The target is the acyl carrier protein MbtL from Mycobacteriales: MSTEVAEKLEKILRGELAVSANEITRDKLLIDDLGLDSVGFALGLVLIEEQFGVTLTEDQLLVCDSFGDLVDIVSAGQATASSEATSALAE

The starting antibody Fv, numbered sequentially along each chain: VH: EVQLVESGGGLVKPGGSLRLSCAASGFTFKYDNMHWVRQAPGKGLEWVSSINALGSRYYYADSVKGRFTISRDNSGNSLFLQMNSLRVEDTAVYYCARTRPTEDPGGGLVLIMNWGQGTLVTVSS VL: QSVLTQTPSASGTPGQRVTISCSGSRSNIGGRRAYWFQQFPGAAPQLLIYRNNNRASGVPARFSGSKSDTSASLAISGLRSEDEAHYYCAARDSSTNQYVFGGGTKVTVL

Structure prediction before any mutation:
């Protein structure tokens, strides 16, 4: 789960957000190491919603310091969505 | 007005424990990364620990790993540092600091940072 | 013991330019961003420069930062008596993902 999320997020960063870092590890800083700016965060919000079905606010994305923080918040959002769908079916 | 107010410092013997608190007001605490930075008397700044806004990731200086624990209570707007097995070299003023990337009205990213006034920890026989 | 190397002092007369250097490594200044803090006697530090060359809010334009290779520099143009303070560089070190500081430079205005 987290490995698959990390791989998809790396593709988004390298592709649509044009990040050119040699390695994108969990400890890489989104702003300082990977060079994201306000446009990058805004576009990232849209792409995460499209590719993971997870709705994040700008505030939630901006609290992410590292790539690992981003992986974790997206993974948590997927788990919550799955749990909510399961509960709705049980009614 | 942004305020960060540290408390819990004092005199303690080597091997003792203290718990530092930092009360935050004037900003939305849950969106900020938080830090403890210390300064021994007459010495420079030393980063001690950091915790992200969610409280899900935290870091420690090698000099305090295994002895200090950072935590936060976002509903109570508070940051904490539990200090165990204190040593004489832990004597310092301990500062609470916050950082937040935010958008400038012109569309750029800026870094907001504020410091408290510090609380003194003295470790002495 | 500081991870980043700064000389302990620098001085100048009013109006002069003072430059403070901060020497690091590829794992900190070289691969990451440099930060500068100003600390007046008896006060908490304050952010001066972030991400190499950006001035914090309210910082006069006579303060400027730069980075080259594994070193960072802070320049104070038009030195004033109120610039007398300690100046610290910092960066996040990639090996530990922790902040590291220089030992500080005391700027004296003659």
């Amino acid at each position: 789960m987290s490995t698959e999320v990390a791989e998809k997020l790396e593709k988004i960063l390298r592709g649509e957000l044009a990040v050119s870092a040699n390695e994108i590890t969990r400890d890489k800083l989104l702003i300082d190491d990977l060079g994201l700016d306000s446009v990058g965060f805004a576009l990232g919000l849209v792409l995460i919603e499209e590719q993971f079905g997870v709705t994040l606010t700008e505030d939630q994305l901006l609290v992410c310091d590292s790539f690992g923080d981003l992986v974790d918040i997206v993974s948590a959002g997927q788990a919550t969505a799955s749990s909510e769908a399961t509960s709705a079916l049980a009614e | 007005e942004v305020q960060l107010v540290e408390s819990g410092g004092g005199l303690v013997k080597p091997g003792g424990s203290l718990r530092l608190s930092c009360a935050a007001s004037g900003f939305t605490f849950k969106y900020d990364n938080m830090h403890w930075v210390r300064q021994a008397p007459g010495k420079g700044l030393e980063w001690v620990s950091s915790i992200n806004a969610l409280g899900s990731r935290y870091y420690y200086a090698d000099s305090v790993k295994g002895r200090f624990t950072i935590s936060r209570d976002n509903s109570g707007n508070s940051l904490f540092l539990q200090m165990n097995s204190l040593r004489v070299e832990d004597t310092a003023v301990y500062y609470c600091a916050r950082t937040r990337p935010t958008e400038d009205p012109g569309g750029g990213l800026v870094l907001i940072m504020n410091w408290g006034q510090g609380t003194l920890v003295t470790v002495s026989s | 013991q500081s991870v980043l190397t700064q000389t302990p002092s620098a001085s100048g007369t009013p109006g002069q330019r003072v430059t403070i250097s901060c020497s690091g490594s590829r794992s900190n200044i070289g691969g990451r961003r440099a930060y500068w803090f100003q600390q007046f006697p008896g006060a908490a530090p304050q952010l001066l420069i972030y991400r190499n060359n950006n001035r914090a809010s309210g910082v006069p334009a006579r303060f400027s930062g730069s980075k080259s290779d594994t070193s960072a520099s802070l320049a104070i143009s038009g030195l004033r008596s109120e610039d007398e303070a300690h100046y610290y560089c910092a960066a996040r070190d990639s090996s530990t993902n922790q902040y590291v500081f220089g030992g500080g430079t005391k700027v004296t205005v003659l």

Every structure and every effect on binding described here is a computational prediction, not a measurement.

The first design puts aspartate in place of both heavy-chain Arg57 and light-chain Asn97, a change predicted to hurt badly. Arg57 forms salt bridges with the target's Asp27 and Asp69, and Asn97 also rests against Asp27. The variant cannot be placed reliably on MbtL, plausibly because the new carboxylates would repel the target's own.

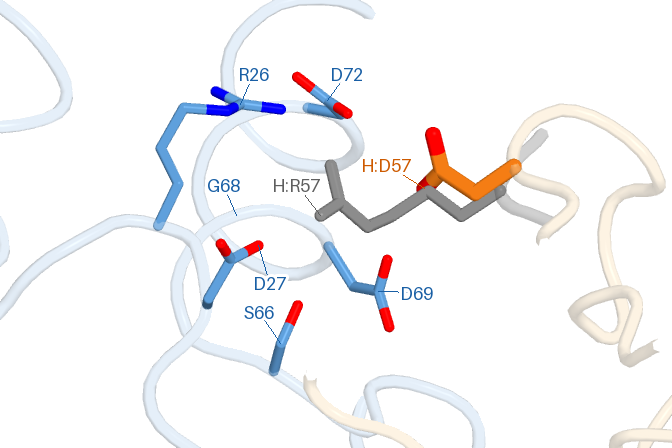
Aspartate (orange) in place of heavy-chain Arg57 (gray), overlaid on the earlier pose, with target residues including Arg26, Asp27 and Asp69 in blue. These views use one predicted model apiece and draw its polar contacts as dashes; the description keeps to bonds found in a majority of the models.

Modelling glycine in place of heavy-chain Lys30, with tyrosine in place of light-chain Arg92, suggests much poorer binding. No dependable complex emerges. Lys30 has no consistent partner, whereas Arg92 lies against the target's Leu29 and pairs with its Asp65. Losing that salt bridge is the likelier cause, though glycine could also loosen its loop.

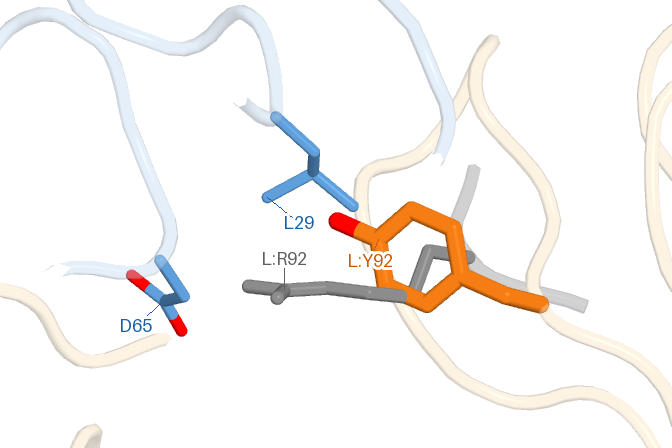
Tyrosine in place of light-chain Arg92, with target Leu29 and Asp65.

Leucine in place of heavy-chain Pro101 appears highly favorable to predicted binding, and this design becomes the running best. In CDR-H3, the third heavy-chain binding loop, the proline touches only the target's Ile31. Leucine keeps that contact and also reaches the target's Leu62, probably shielding more hydrophobic surface from water.

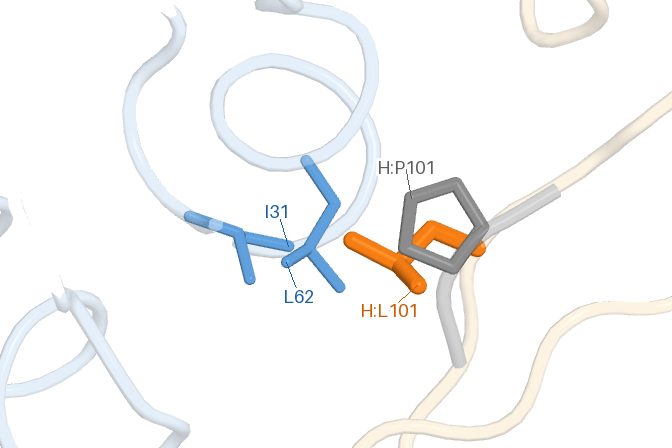
Leucine in place of heavy-chain Pro101, with target Ile31 and Leu62.

Set against the running best, the design with leucine in place of light-chain Arg92 is predicted to be a far weaker binder. It finds no convincing position on MbtL. Leucine could in principle pack against the target's Leu29, but it cannot pair with Asp65. This mutation comes alone, which strengthens the inference that the arginine's charge matters.

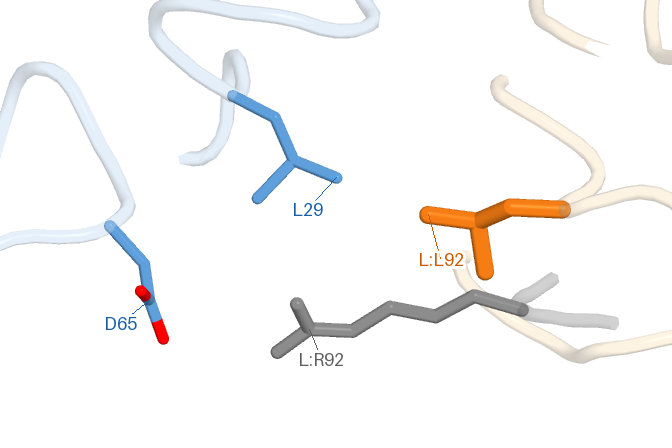
Leucine in place of light-chain Arg92, with target Leu29 and Asp65.

Threonine in place of heavy-chain Leu101, together with alanine in place of light-chain Gly31, is computed to help, and both carry forward. Threonine gives up the target's Ile31 but holds on to Leu62, hinting that Leu62 is the more useful partner. The alanine only grazes the target's Asp33, as glycine did, while heavy-chain Asn52 settles against the target's Asp69. Neither mutation can claim the gain alone.

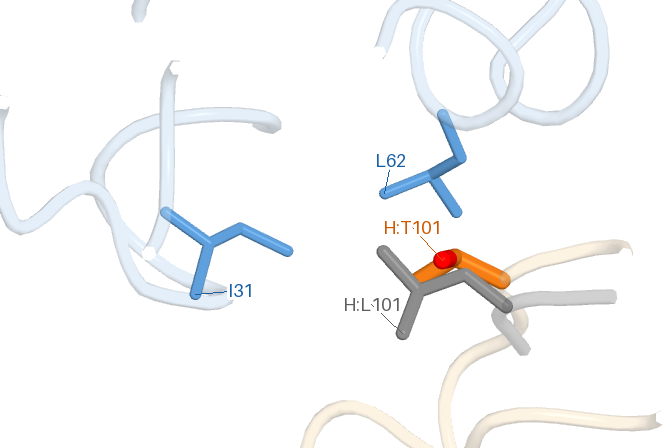
Threonine in place of heavy-chain Leu101, with target Ile31 and Leu62.

The prediction for methionine in place of heavy-chain Glu103 suggests roughly unchanged binding, so the running best stands. The glutamate touches the target's Ser38 but sits near the like-charged Glu58. Methionine removes that mismatch and packs against both, plus the target's Leu62. Losses elsewhere may cancel the benefit, including the hydrogen bond from heavy-chain Asn33 to the target's Val63 backbone.

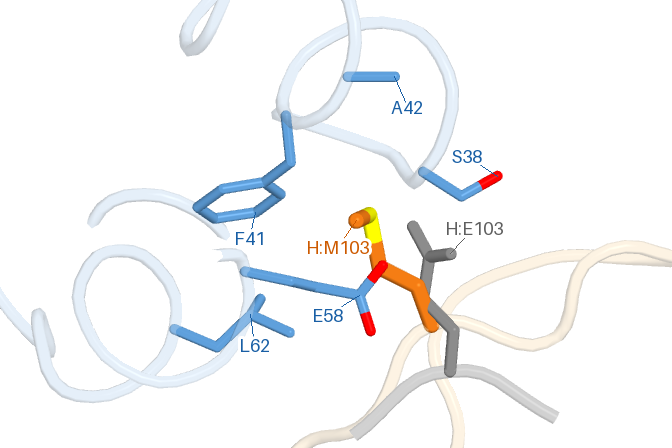
Methionine in place of heavy-chain Glu103, with target Ser38, Glu58 and Leu62.

Serine in place of heavy-chain Tyr31, with glutamate in place of heavy-chain Gly108, seems inconsequential for predicted binding, and neither is kept. The tyrosine leans on the target's Gln60, while the smaller serine merely brushes its Val63. Heavy-chain position 108 has no lasting contact either way. The aromatic ring looks dispensable.

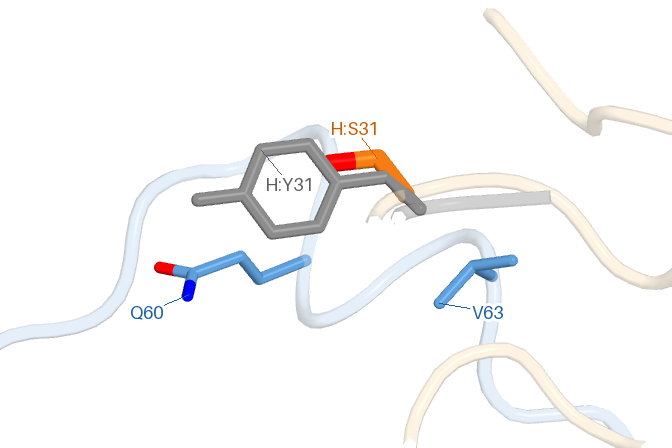
Serine in place of heavy-chain Tyr31, with target Gln60 and Val63.

With histidine in place of heavy-chain Arg100 and serine in place of light-chain Arg33, the next design is a stronger predicted binder and becomes the running best. Histidine, like the arginine before it, hardly reaches the target's Asp59. The visible difference is at the target's Asp32: Arg33 only packed against it, but serine hydrogen-bonds to it through both backbone and side chain, and light-chain Arg32 now touches it too. Well-placed hydrogen bonds may be worth more here than extra positive charge, although the histidine could also contribute.

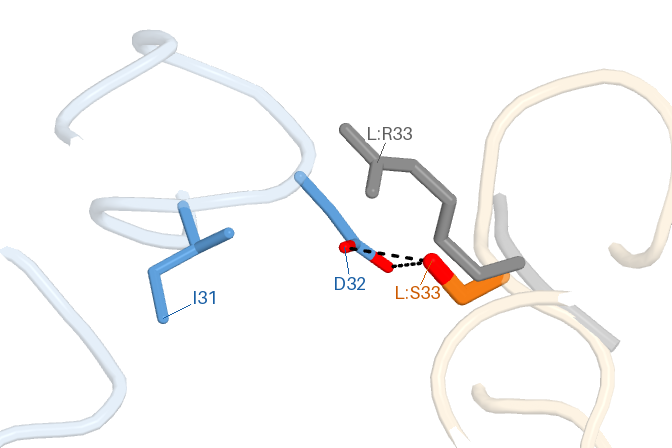
Serine in place of light-chain Arg33, with target Ile31 and Asp32.

Putting arginine in place of heavy-chain Thr101 and glycine in place of light-chain Arg92 is expected to hurt severely. The new arginine trades threonine's packing on the target's Leu62 for packing on Ile31, hydrogen bonds to the Leu62 and Cys64 backbones, and a salt bridge with Asp65. The glycine loses all of Arg92's contacts, and heavy-chain Asn33, Asn52 and Leu54 shed interactions as well. Reaching the target's Asp65 from another loop apparently cannot replace the original arrangement.

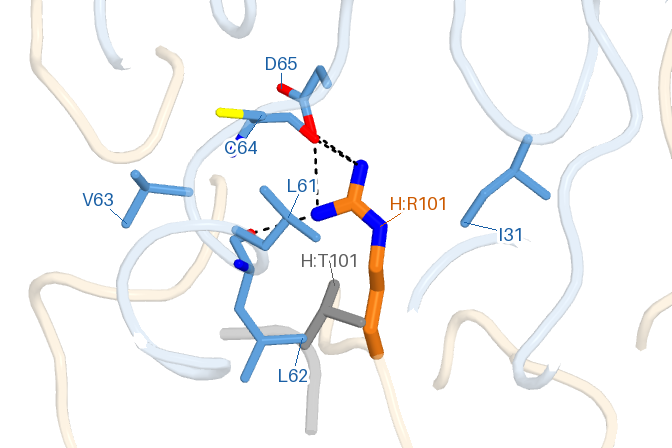
Arginine in place of heavy-chain Thr101, with target Ile31, Leu62, Cys64 and Asp65.

Modelling threonine in place of heavy-chain Ser56, with arginine in place of heavy-chain Leu109, points to much poorer binding. The variant has no trustworthy bound structure. Ser56 hydrogen-bonds to the target's Asp72, and threonine preserves the hydroxyl needed for that. Leu109 nestles among the target's Ile31, Asp37, Ser38 and Phe41, so a long, charged side chain in that partly hydrophobic spot is the more probable culprit.

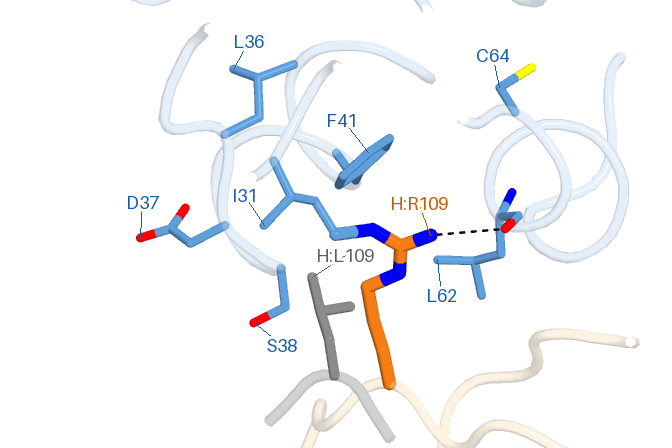
Arginine in place of heavy-chain Leu109, with target Ile31, Asp37, Ser38 and Phe41.

Tryptophan in place of both heavy-chain Asn33 and heavy-chain Thr101 looks strongly unfavorable to predicted binding. Asn33 hydrogen-bonds to the target's Asp65 and Val63 backbone, whereas Trp33 simply lies against Asp65. Trp101 meets the target's Ile31 instead of Leu62, and heavy-chain Asn52 loses its hold on the target's Asp69. The large rings probably disrupt a close fit built from small polar side chains.

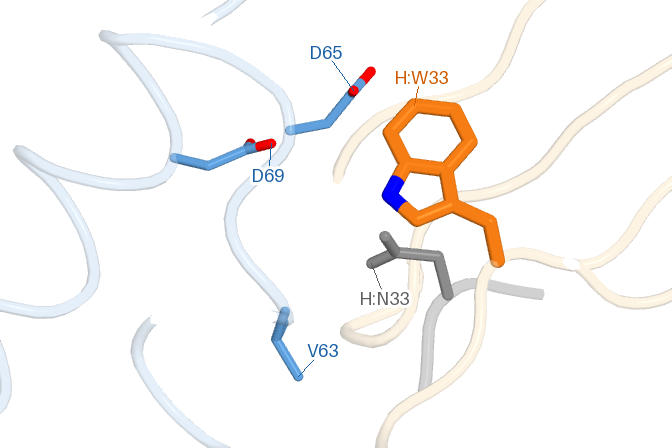
Tryptophan in place of heavy-chain Asn33, with target Val63, Asp65 and Asp69.

Compared with the running best, the design with arginine in place of heavy-chain Asn52 and histidine in place of light-chain Ala31 is modelled as a much weaker binder. The arginine gains a salt bridge with the target's Asp65 but forfeits asparagine's hydrogen bond to Asp69. Heavy-chain Asn33 and Ser56 also lose their hydrogen bonds to the target's Asp65 and Asp72, respectively. The histidine, like alanine, only skims the target's Asp33. The new salt bridge seems a poor trade for the surrounding network.

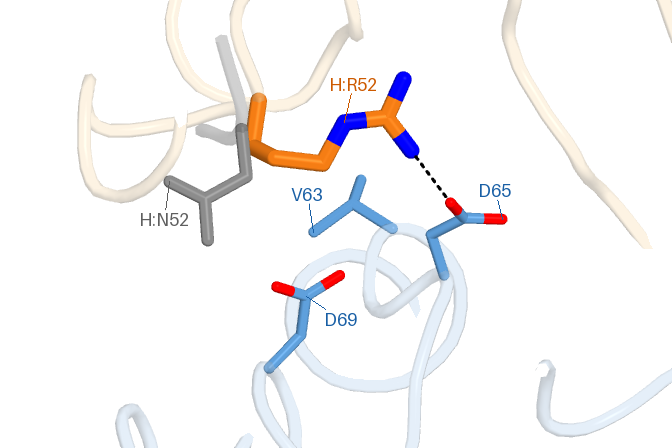
Arginine in place of heavy-chain Asn52, with target Val63, Asp65 and Asp69.

Isoleucine in place of heavy-chain Leu54 is predicted to do essentially nothing, and leucine stays. Both side chains rest against the target's Asp72. They match in size and are similarly hydrophobic, so the position of the branch evidently matters little.

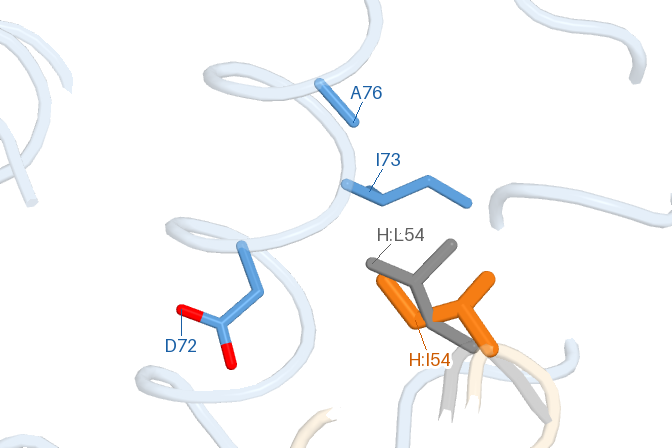
Isoleucine in place of heavy-chain Leu54, with target Asp72, Ile73 and Ala76.

Modelling methionine in place of heavy-chain Glu103 again, now in the newer running best, suggests about the same binding, and it is not kept. Methionine once more touches the target's Ser38, Glu58 and Leu62, this time with no losses elsewhere. Offsetting losses therefore cannot be the whole story, and the contacts leave the result unexplained.

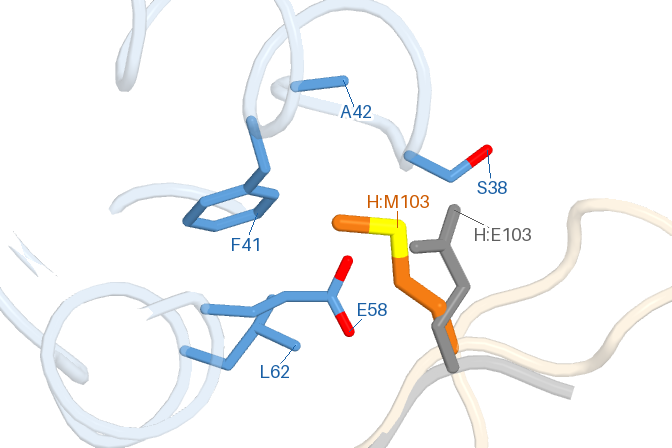
Methionine in place of heavy-chain Glu103, with target Ser38, Phe41, Glu58 and Leu62.

Tyrosine in place of heavy-chain Thr102, with leucine in place of light-chain Arg32, appears very unfavorable to computed binding. Arg32 stretches across the target's Leu29, Asp32 and Asp33 and forms a salt bridge with Asp33, while leucine retains only packing on Asp33. The tyrosine loses threonine's faint contact with the target's Leu62. The whole antibody shifts, exchanging some heavy-chain contacts for others, which suggests that Arg32 may help anchor it.

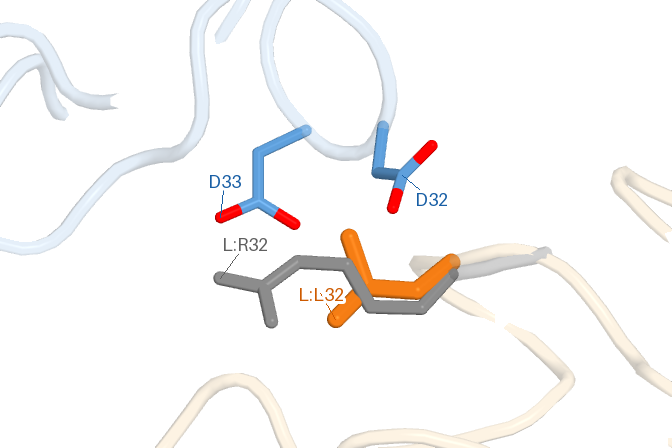
Leucine in place of light-chain Arg32, with target Asp32 and Asp33 and the earlier binder overlaid on the new pose.

The design with leucine in place of heavy-chain Tyr31 and threonine in place of heavy-chain Ser56 is a stronger predicted binder than the running best, and replaces it. Leucine packs against the target's Asp59 and Gln60 as tyrosine did, and threonine keeps serine's hydrogen bond and packing with the target's Asp72. The new contact is elsewhere, a hydrogen bond from heavy-chain Tyr59 to the target's Asp27. The gain may reflect a subtly better fit, but cannot be assigned to either mutation.

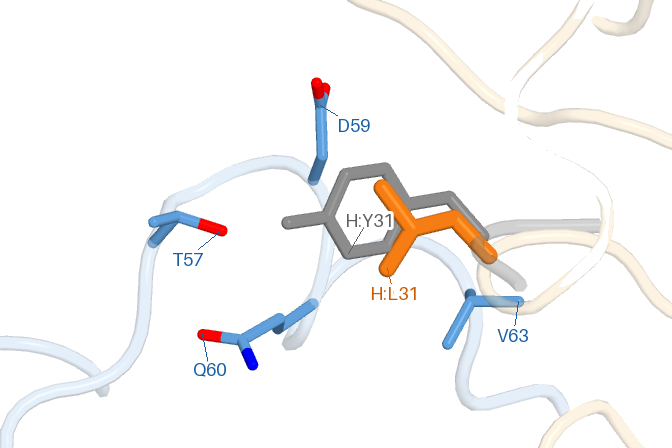
Leucine in place of heavy-chain Tyr31, with target Asp59, Gln60 and Val63.

That design is the best overall, with far better predicted binding than the start and a confidently modelled interface. It carries heavy-chain Leu31, Thr56, His100 and Thr101, plus light-chain Ala31 and Ser33: VH: EVQLVESGGGLVKPGGSLRLSCAASGFTFKLDNMHWVRQAPGKGLEWVSSINALGTRYYYADSVKGRFTISRDNSGNSLFLQMNSLRVEDTAVYYCARTHTTEDPGGGLVLIMNWGQGTLVTVSS VL: QSVLTQTPSASGTPGQRVTISCSGSRSNIGARSAYWFQQFPGAAPQLLIYRNNNRASGVPARFSGSKSDTSASLAISGLRSEDEAHYYCAARDSSTNQYVFGGGTKVTVL

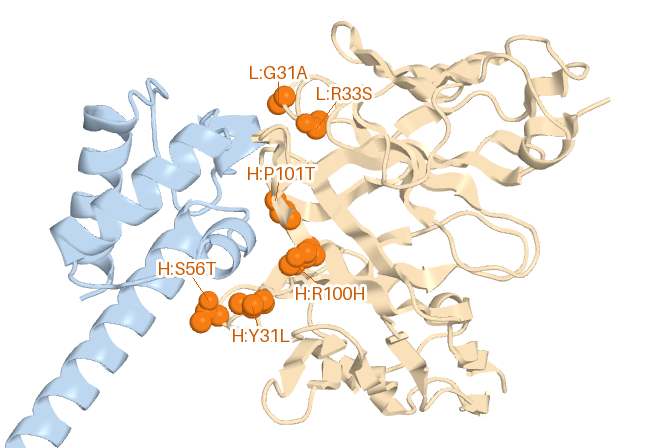
The final complex, with MbtL in pale blue, the antibody in pale orange and the side chains that differ from the start as orange spheres.

Against this acidic face of MbtL, the predictions favor arginines in specific places: light-chain Arg92 opposite the target's Asp65, light-chain Arg32 opposite its Asp33, and heavy-chain Arg57 between its Asp27 and Asp69. The case is firmest for Arg92, the only one mutated alone. Around them, the predictions favor small hydrogen-bonding side chains: heavy-chain Asn33, Asn52 and Thr56 and light-chain Ser33, meeting the target's Asp65, Asp69, Asp72 and Asp32, respectively.

For the hydrophobic surface, the favored designs keep heavy-chain Leu109 against the target's Ile31 and Phe41, and have a modest side chain, threonine or leucine, at heavy-chain position 101 to reach the target's Leu62. Heavy-chain positions 31, 54 and 103 are more forgiving. The predictions argue against facing the target's aspartates with acids, removing salt-bridging arginines, charging the Leu109 site, or crowding the hydrogen-bond network with bulky residues, even ones that bring a salt bridge of their own.